# A helical minibinder against endonuclease YncB

The binder covers a patch of β-strands and adjoining loops on endonuclease YncB, a thermonuclease-family protein from Bacteroidota. Nonpolar side chains lie exposed there among charged ones.

The target sequence, which may be one domain of the protein: MRLGKVSLLLLLLTLQSCFIQPAGNKGINYSHLVFTARVIRILDGDTLEVLYQDHPVKIRLAHIDCPEKRGHQPFGTKAKQTLSDLCFGQMVTVQGQKYDRYKRLIAVVVNDKKQVLNQEMLKLGMAWHFKKYSHDPLYAQLEITARKNKVGLWQEADAVAPWEWRGTKHLSGK

The starting design, a minibinder of 65 residues that meets the target with two helices: QSEEEDEKDLKELRRLKDELLAAIMKAHAEGDGELADKLFKYVYKVLKKIRKIHERMAARKAAAQ

Structure prediction before any mutation:
Amino acid sequence: MRLGKVSLLLLLLTLQSCFIQPAGNKGINYSHLVFTARVIRILDGDTLEVLYQDHPVKIRLAHIDCPEKRGHQPFGTKAKQTLSDLCFGQMVTVQGQKYDRYKRLIAVVVNDKKQVLNQEMLKLGMAWHFKKYSHDPLYAQLEITARKNKVGLWQEADAVAPWEWRGTKHLSGK
Amino acid sequence: QSEEEDEKDLKELRRLKDELLAAIMKAHAEGDGELADKLFKYVYKVLKKIRKIHERMAARKAAAQ
């Protein structure tokens, strides 16, 4: 086949000559919908992107807040890798709730092994229960258990919550 | 711009999408997350082209009513 082993590089070069104007954000509203989609990107421990048919959907995991990858918070990279290990490339069930101010779908996500990713991140000590936005006693209990057993980030005596970390970064950004 | 040309373009763009996704999965499996992220930008460009073609096809169907 003439398009064999070097075809990906040639396709990338051809694609670079085709600029695409930013699409408007007029897509399907996934609030309160349950759908299946393939995980195609992990951005950090609580943010992923799925492909539903030809529609990319950015998802923010409900109930939890993970260490900041972009802010270089300790455990940020490990939280991202943990989420990736749980779901990258899989078909997942997305239980959409609502959109946040950044146009991300806040959702509960279940992988092909029936694990609830939002809960698994707490169980593995890679997330906080986000008490400001979540009052679910199960999520509170999962954090307490992970803290007691010193799982993941709870091995550190002075772990800083992501919402405090973001505040510190804002002040130091001058 | 014809329906036949749009259907041909969709088929090729979906094939390109699948090839890019396969390359992303391979880069991820090899631990090259930076390459996987770069390749994802091209997937997004391909998806936008697919969406523009769908919009053109829908506009033709609406105009035929």

Helix 1 reaches target I40, L51, D54, S84, F88 and G89, while helix 2 lies against target I40, R41, L51, D54 and P56. All structures and binding changes here are computational predictions, unconfirmed by measurement. Each step applies substitutions to the best design so far and is judged against it.

## Helix 1 and the positions around the interface

Step 1 makes E19→D in helix 1, where the glutamate has no lasting contact with the target. Predicted binding is essentially unchanged. The binder shifts, but the aspartate finds no partner either, so the starting design stays.

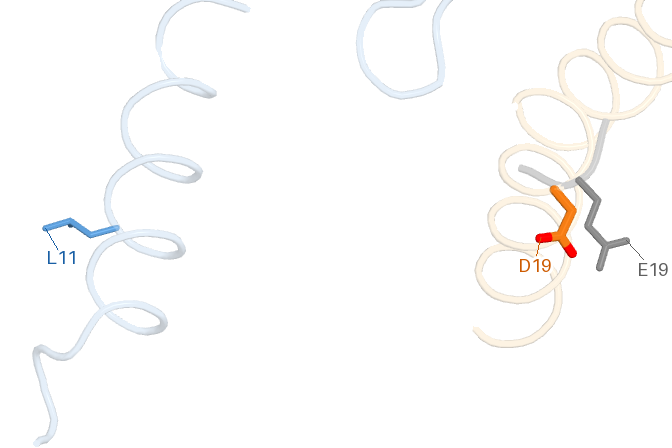
E19→D near target L11, with the old side chain in gray, the new one in orange and target residues in blue. The close-ups each come from a single predicted structure, whose polar contacts are dashed; the description keeps to bonds found in a majority of the models.

Step 2 combines L21→P/K45→E/R51→K. Binder L21 rests on target I40, while the two helix 2 residues have no steady partner. The combination is computed to be strongly unfavorable and is dropped. The binder can no longer be placed reliably. Proline may disrupt helix 1 as it removes a nonpolar contact, although its effect is not isolated.

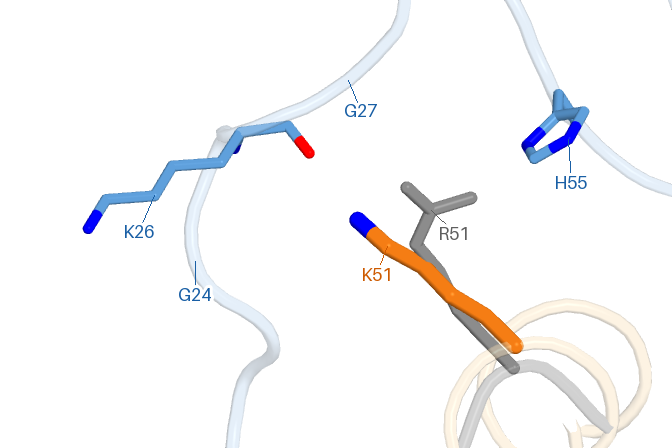
R51→K, laid onto the earlier pose, near target G24, K26, G27 and H55.

Step 3 tries I24→G/Y42→E/K45→P. Binder I24 grazes target F88, and the other two make no persistent contact. Affinity is expected to stay about the same, and the set is not kept. Binder Y44 gains target E49, while binder M25, H28 and F40 lose target F88, S84 and R41, respectively. The contacts do not explain why these losses and two helix-destabilizing residues cost so little.

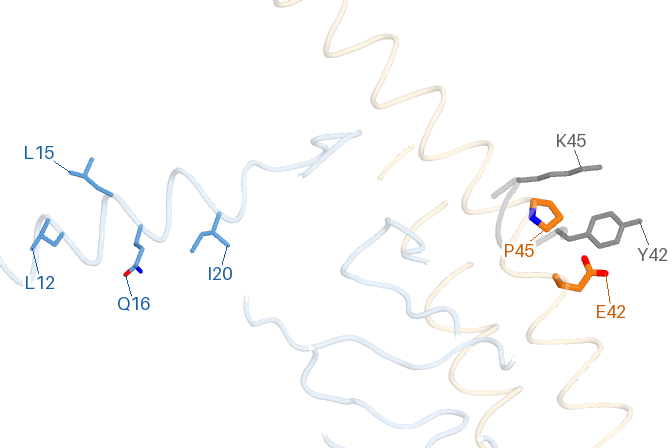
Y42→E and K45→P with target L12, L15, Q16 and I20.

Step 4 makes K17→W/H28→F in helix 1. Binder K17 touches target L51 and forms a salt bridge with target D54; binder H28 hydrogen-bonds to target S84 and leans on target F88. The pair is predicted to weaken binding greatly and is discarded. No dependable bound structure emerges. Neither new side chain can reproduce the old polar interaction, so either loss could be responsible, as could the added bulk.

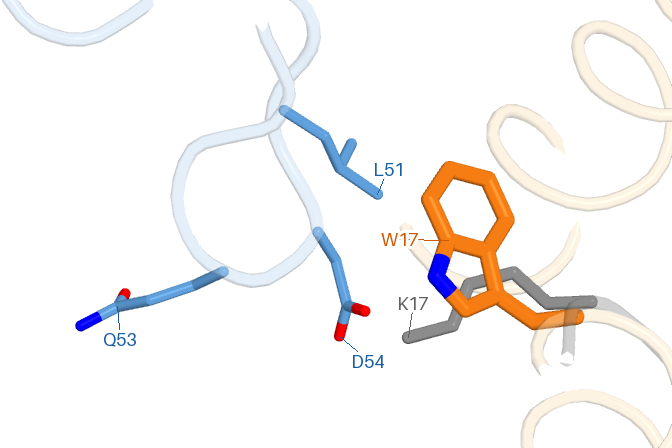
K17→W, laid onto the earlier pose, beside target L51, Q53 and D54.

## Along the helices toward the target's D54 loop

Step 5 is K49→R, at a helix 2 position without a steady partner. The modelled interface is about as good as before, so lysine stays. The arginine only brushes target L15, and binder Y44 settles against target E49 without evident benefit.

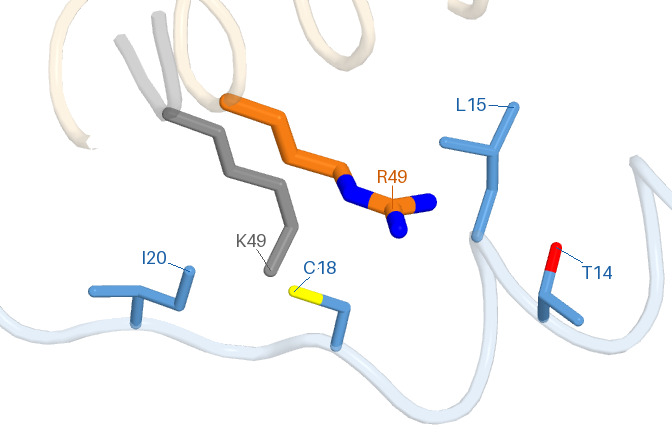
K49→R with target T14, L15, C18 and I20.

In step 6, Y42→N replaces a helix 2 ring that does not engage the target. The substitution is computed to be roughly neutral and is not retained. Asparagine makes no lasting contact either, suggesting that this position contributes little.

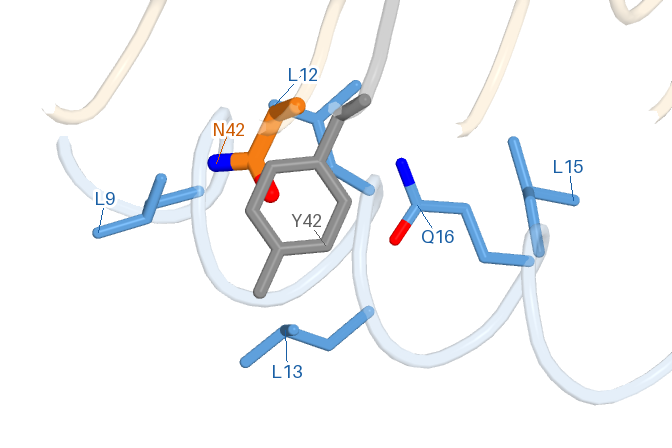
Y42→N near target L9, L12, L13, L15 and Q16.

Step 7 makes L47→I in helix 2, where leucine nestles against target L51, D54 and P56. This is expected to reduce affinity, and leucine stays. Of those partners, isoleucine keeps only L51. The two side chains are equal in size, so the site probably responds to their exact shape.

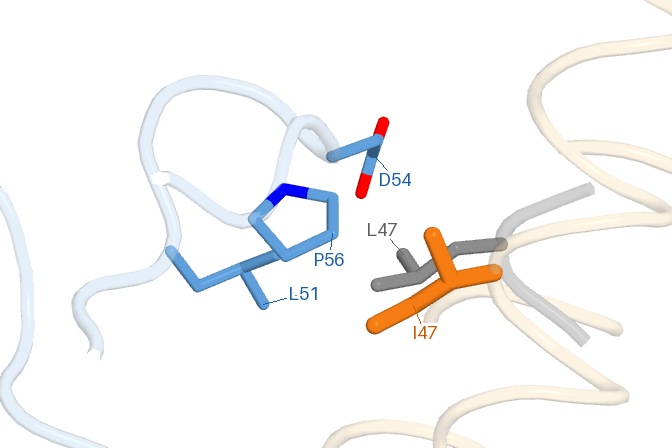
L47→I beside target L51, D54 and P56.

Step 8 tests A23→V, at a helix 1 alanine with no regular contact. Binding is predicted to change little, and the starting design remains. Valine just reaches target L8, apparently too lightly to matter.

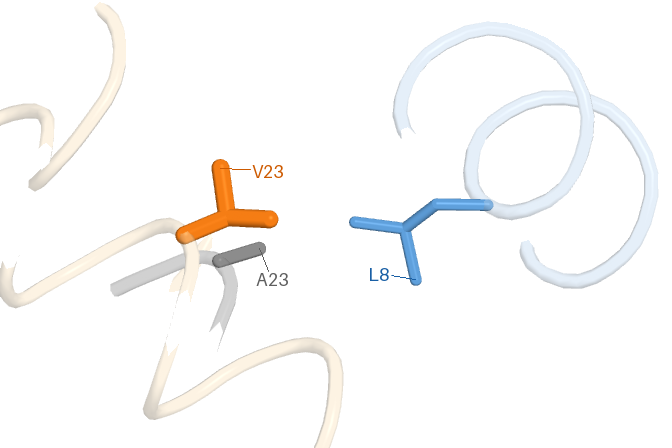
A23→V near target L8.

Step 9 makes D18→E/H54→R. Binder D18 in helix 1 has no stable partner, and binder H54 in helix 2 skims target D54. The modelled interface improves, and both substitutions are carried forward. Binder E18 forms a salt bridge with target R38, while binder R54 forms one with target D54 and hydrogen-bonds to target H55. Binder Y44 also meets target E49. Longer side chains plausibly bring opposite charges within reach, but neither substitution can take the credit alone.

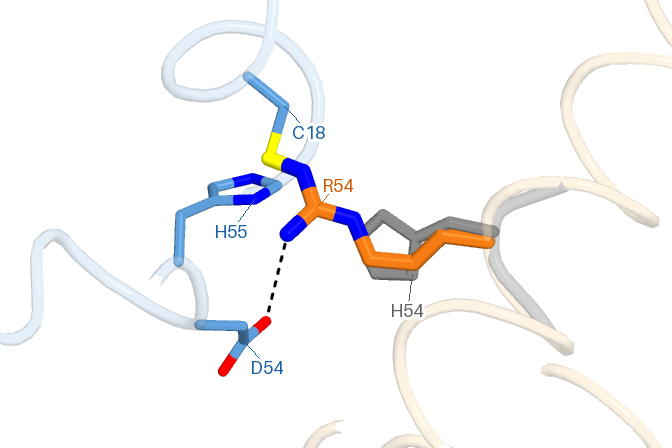
H54→R with target C18, D54 and H55, the old binder laid onto the new pose.

## The target's strands and their charged border

Step 10 introduces M25→F/Y44→K/L47→V. Binder M25 lies on target F88 and G89, binder Y44 touches and hydrogen-bonds to target E49, and binder L47 contacts target L51, D54 and P56. The trio is predicted to strengthen binding, giving a new best design so far.

Binder F25 now spans target R38, I40, F88 and G89. Binder K44 forms a salt bridge with target E49 and rests on target P56, while the valine keeps all of leucine's partners. As the binder shifts, its L21 moves from target I40 to L51, its F40 reaches target E49, and its R51 hydrogen-bonds to the backbone of target D54. Binder R14 and E18 lose their salt bridges. Broader aromatic packing and the new charge pair may outweigh those losses, though their effects cannot be separated. Valine is β-branched like isoleucine, so branching alone seems not to explain step 7.

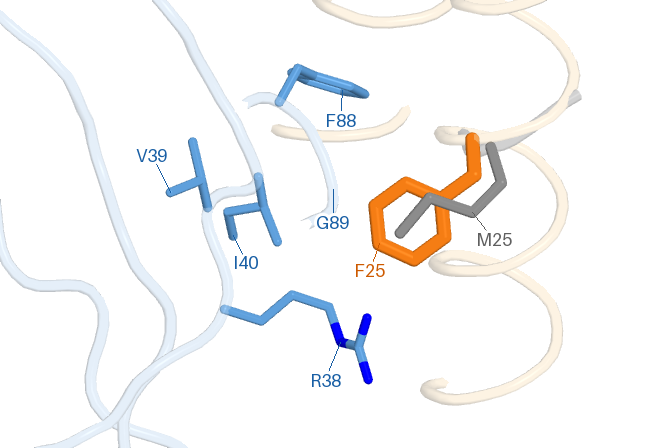
M25→F with target R38, V39, I40, F88 and G89, the old binder laid onto the new pose.

Step 11 makes L21→R/D37→R. Binder L21 sits against target L51, and binder D37 in helix 2 forms a salt bridge with target R41. The modelled interface deteriorates sharply, and the pair is rejected. The binder adopts a different pose in which neither arginine holds a contact. Placing a charge on a nonpolar patch and setting like charges together are both plausible causes.

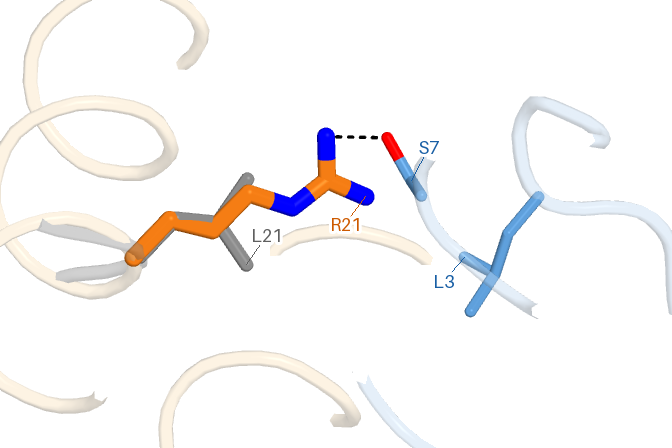
L21→R with target L3 and S7, the old binder laid onto the new pose.

Step 12 tries I24→M/D37→E/F40→W. Binder I24 touches target F88, binder D37 pairs with target R41, and binder F40 in helix 2 covers target I40, R41 and E49. Together they are expected to hurt binding and are set aside. Methionine turns to target I40, while glutamate and tryptophan keep their predecessors' partners. Binder L21, however, loses target L51, and binder K44 loses target E49 and P56. The cost may therefore arise at these other positions.

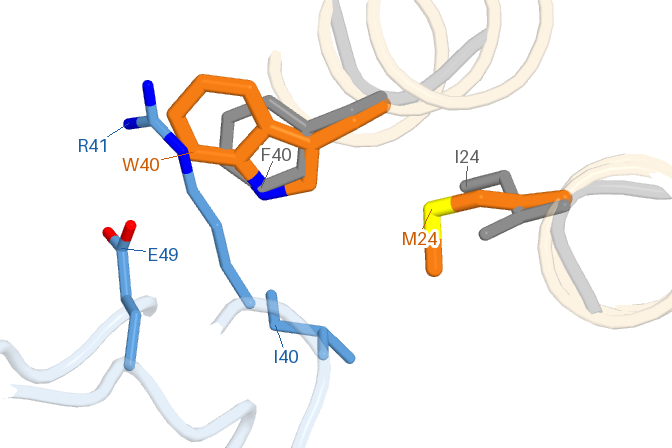
F40→W and I24→M with target I40, R41 and E49, the old binder laid onto the new pose.

Step 13 applies F40→W alone, replacing the ring over target I40, R41 and E49. It is computed to be favorable and is carried forward. Tryptophan keeps those contacts, extends to target L51 and P56, and hydrogen-bonds to target E49. Binder L21 and I24 both gain target I40. The indole probably suits this mixed surface because it offers a broad nonpolar face together with an NH donor. The setback in step 12 thus seems to involve one or both accompanying substitutions.

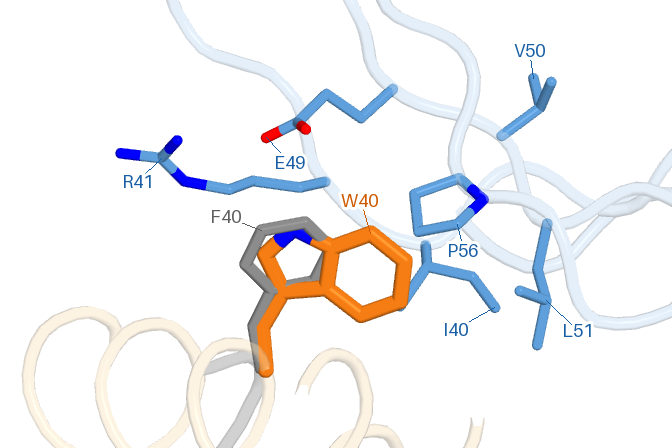
F40→W with target I40, R41, E49, V50, L51 and P56, the old binder laid onto the new pose.

Step 14 makes L21→G/F25→L in helix 1. Binder L21 contacts target I40 and L51, and binder F25 covers target R38, I40, F88 and G89. The pair is expected to reduce affinity greatly and is dropped. The bound arrangement becomes uncertain. Both substitutions remove nonpolar surface, and glycine may also loosen the helix.

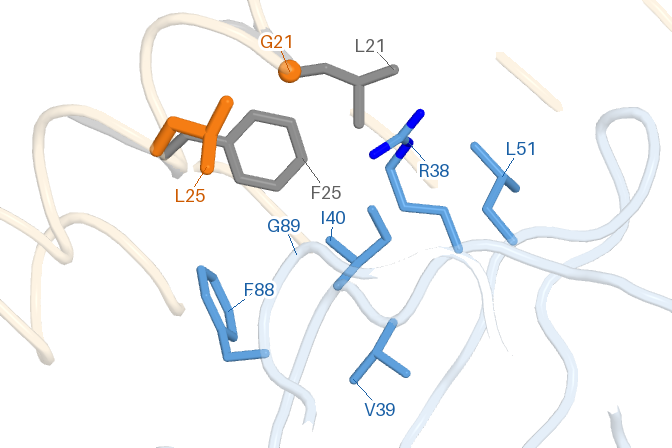
F25→L and L21→G, laid onto the earlier pose, with target R38, V39, I40, L51, F88 and G89.

Step 15 is K44→R, where lysine pairs with target E49 and lies against target P56. It is predicted to weaken binding, so lysine stays. Arginine only grazes those partners, binder L21 and I24 lose target I40, and binder W40 loses target L51. Positive charge alone appears insufficient, and the wider guanidinium group may fit poorly here.

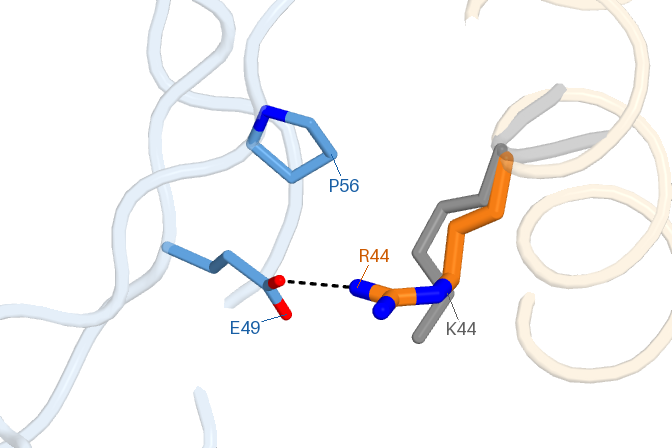
K44→R with target E49 and P56, the old binder laid onto the new pose.

Step 16 combines K44→T/R54→Q. Binder K44 engages target E49 and P56, while binder R54 by now only skims target D54. The result is computed to be strongly unfavorable and is not kept. Threonine loses the salt bridge and scarcely reaches target P56, whereas glutamine keeps the faint contact with target D54. This points toward position 44, although neither substitution is tested alone.

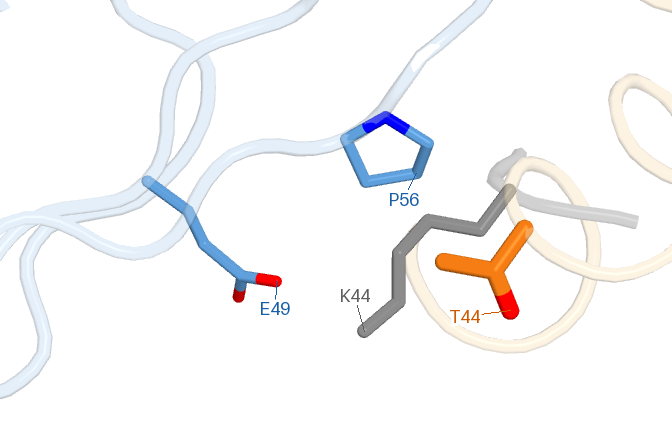
K44→T beside target E49 and P56.

## The interface as a whole

The overall best design comes from step 13 and carries D18→E/M25→F/F40→W/Y44→K/L47→V/H54→R. It is predicted to bind far more strongly than the start, and its interface is modelled with confidence.

Its sequence: QSEEEDEKDLKELRRLKEELLAAIFKAHAEGDGELADKLWKYVKKVVKKIRKIRERMAARKAAAQ

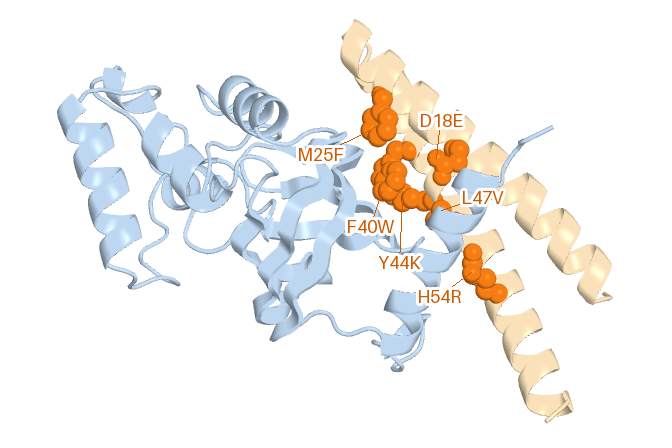
The final complex, with the target pale blue, the binder pale orange and side chains that differ from the start as orange spheres.

The predictions favor broad nonpolar cover of target I40, L51, P56 and F88. The binder supplies it with aliphatic L21, I24 and V47 and aromatic F25 and W40. Of the retained substitutions, only the tryptophan shows its predicted benefit in isolation.

Around this core, they favor matched polar partners: binder K17 with target D54, binder H28 with target S84, binder D37 with target R41, binder K44 with target E49, and binder R51 with the backbone of target D54. Binder E18 and R54 remain, but their salt bridges do not persist.

Binder positions 19, 23, 42 and 49 appear tolerant of the substitutions tried. The predictions argue against arginine at 44 and, in the starting design, isoleucine at 47. Less certainly, because these substitutions come in groups, they disfavor replacing binder L21, shrinking F25 or K44, removing the polar interactions at 17 and 28, and reversing the charge at 37.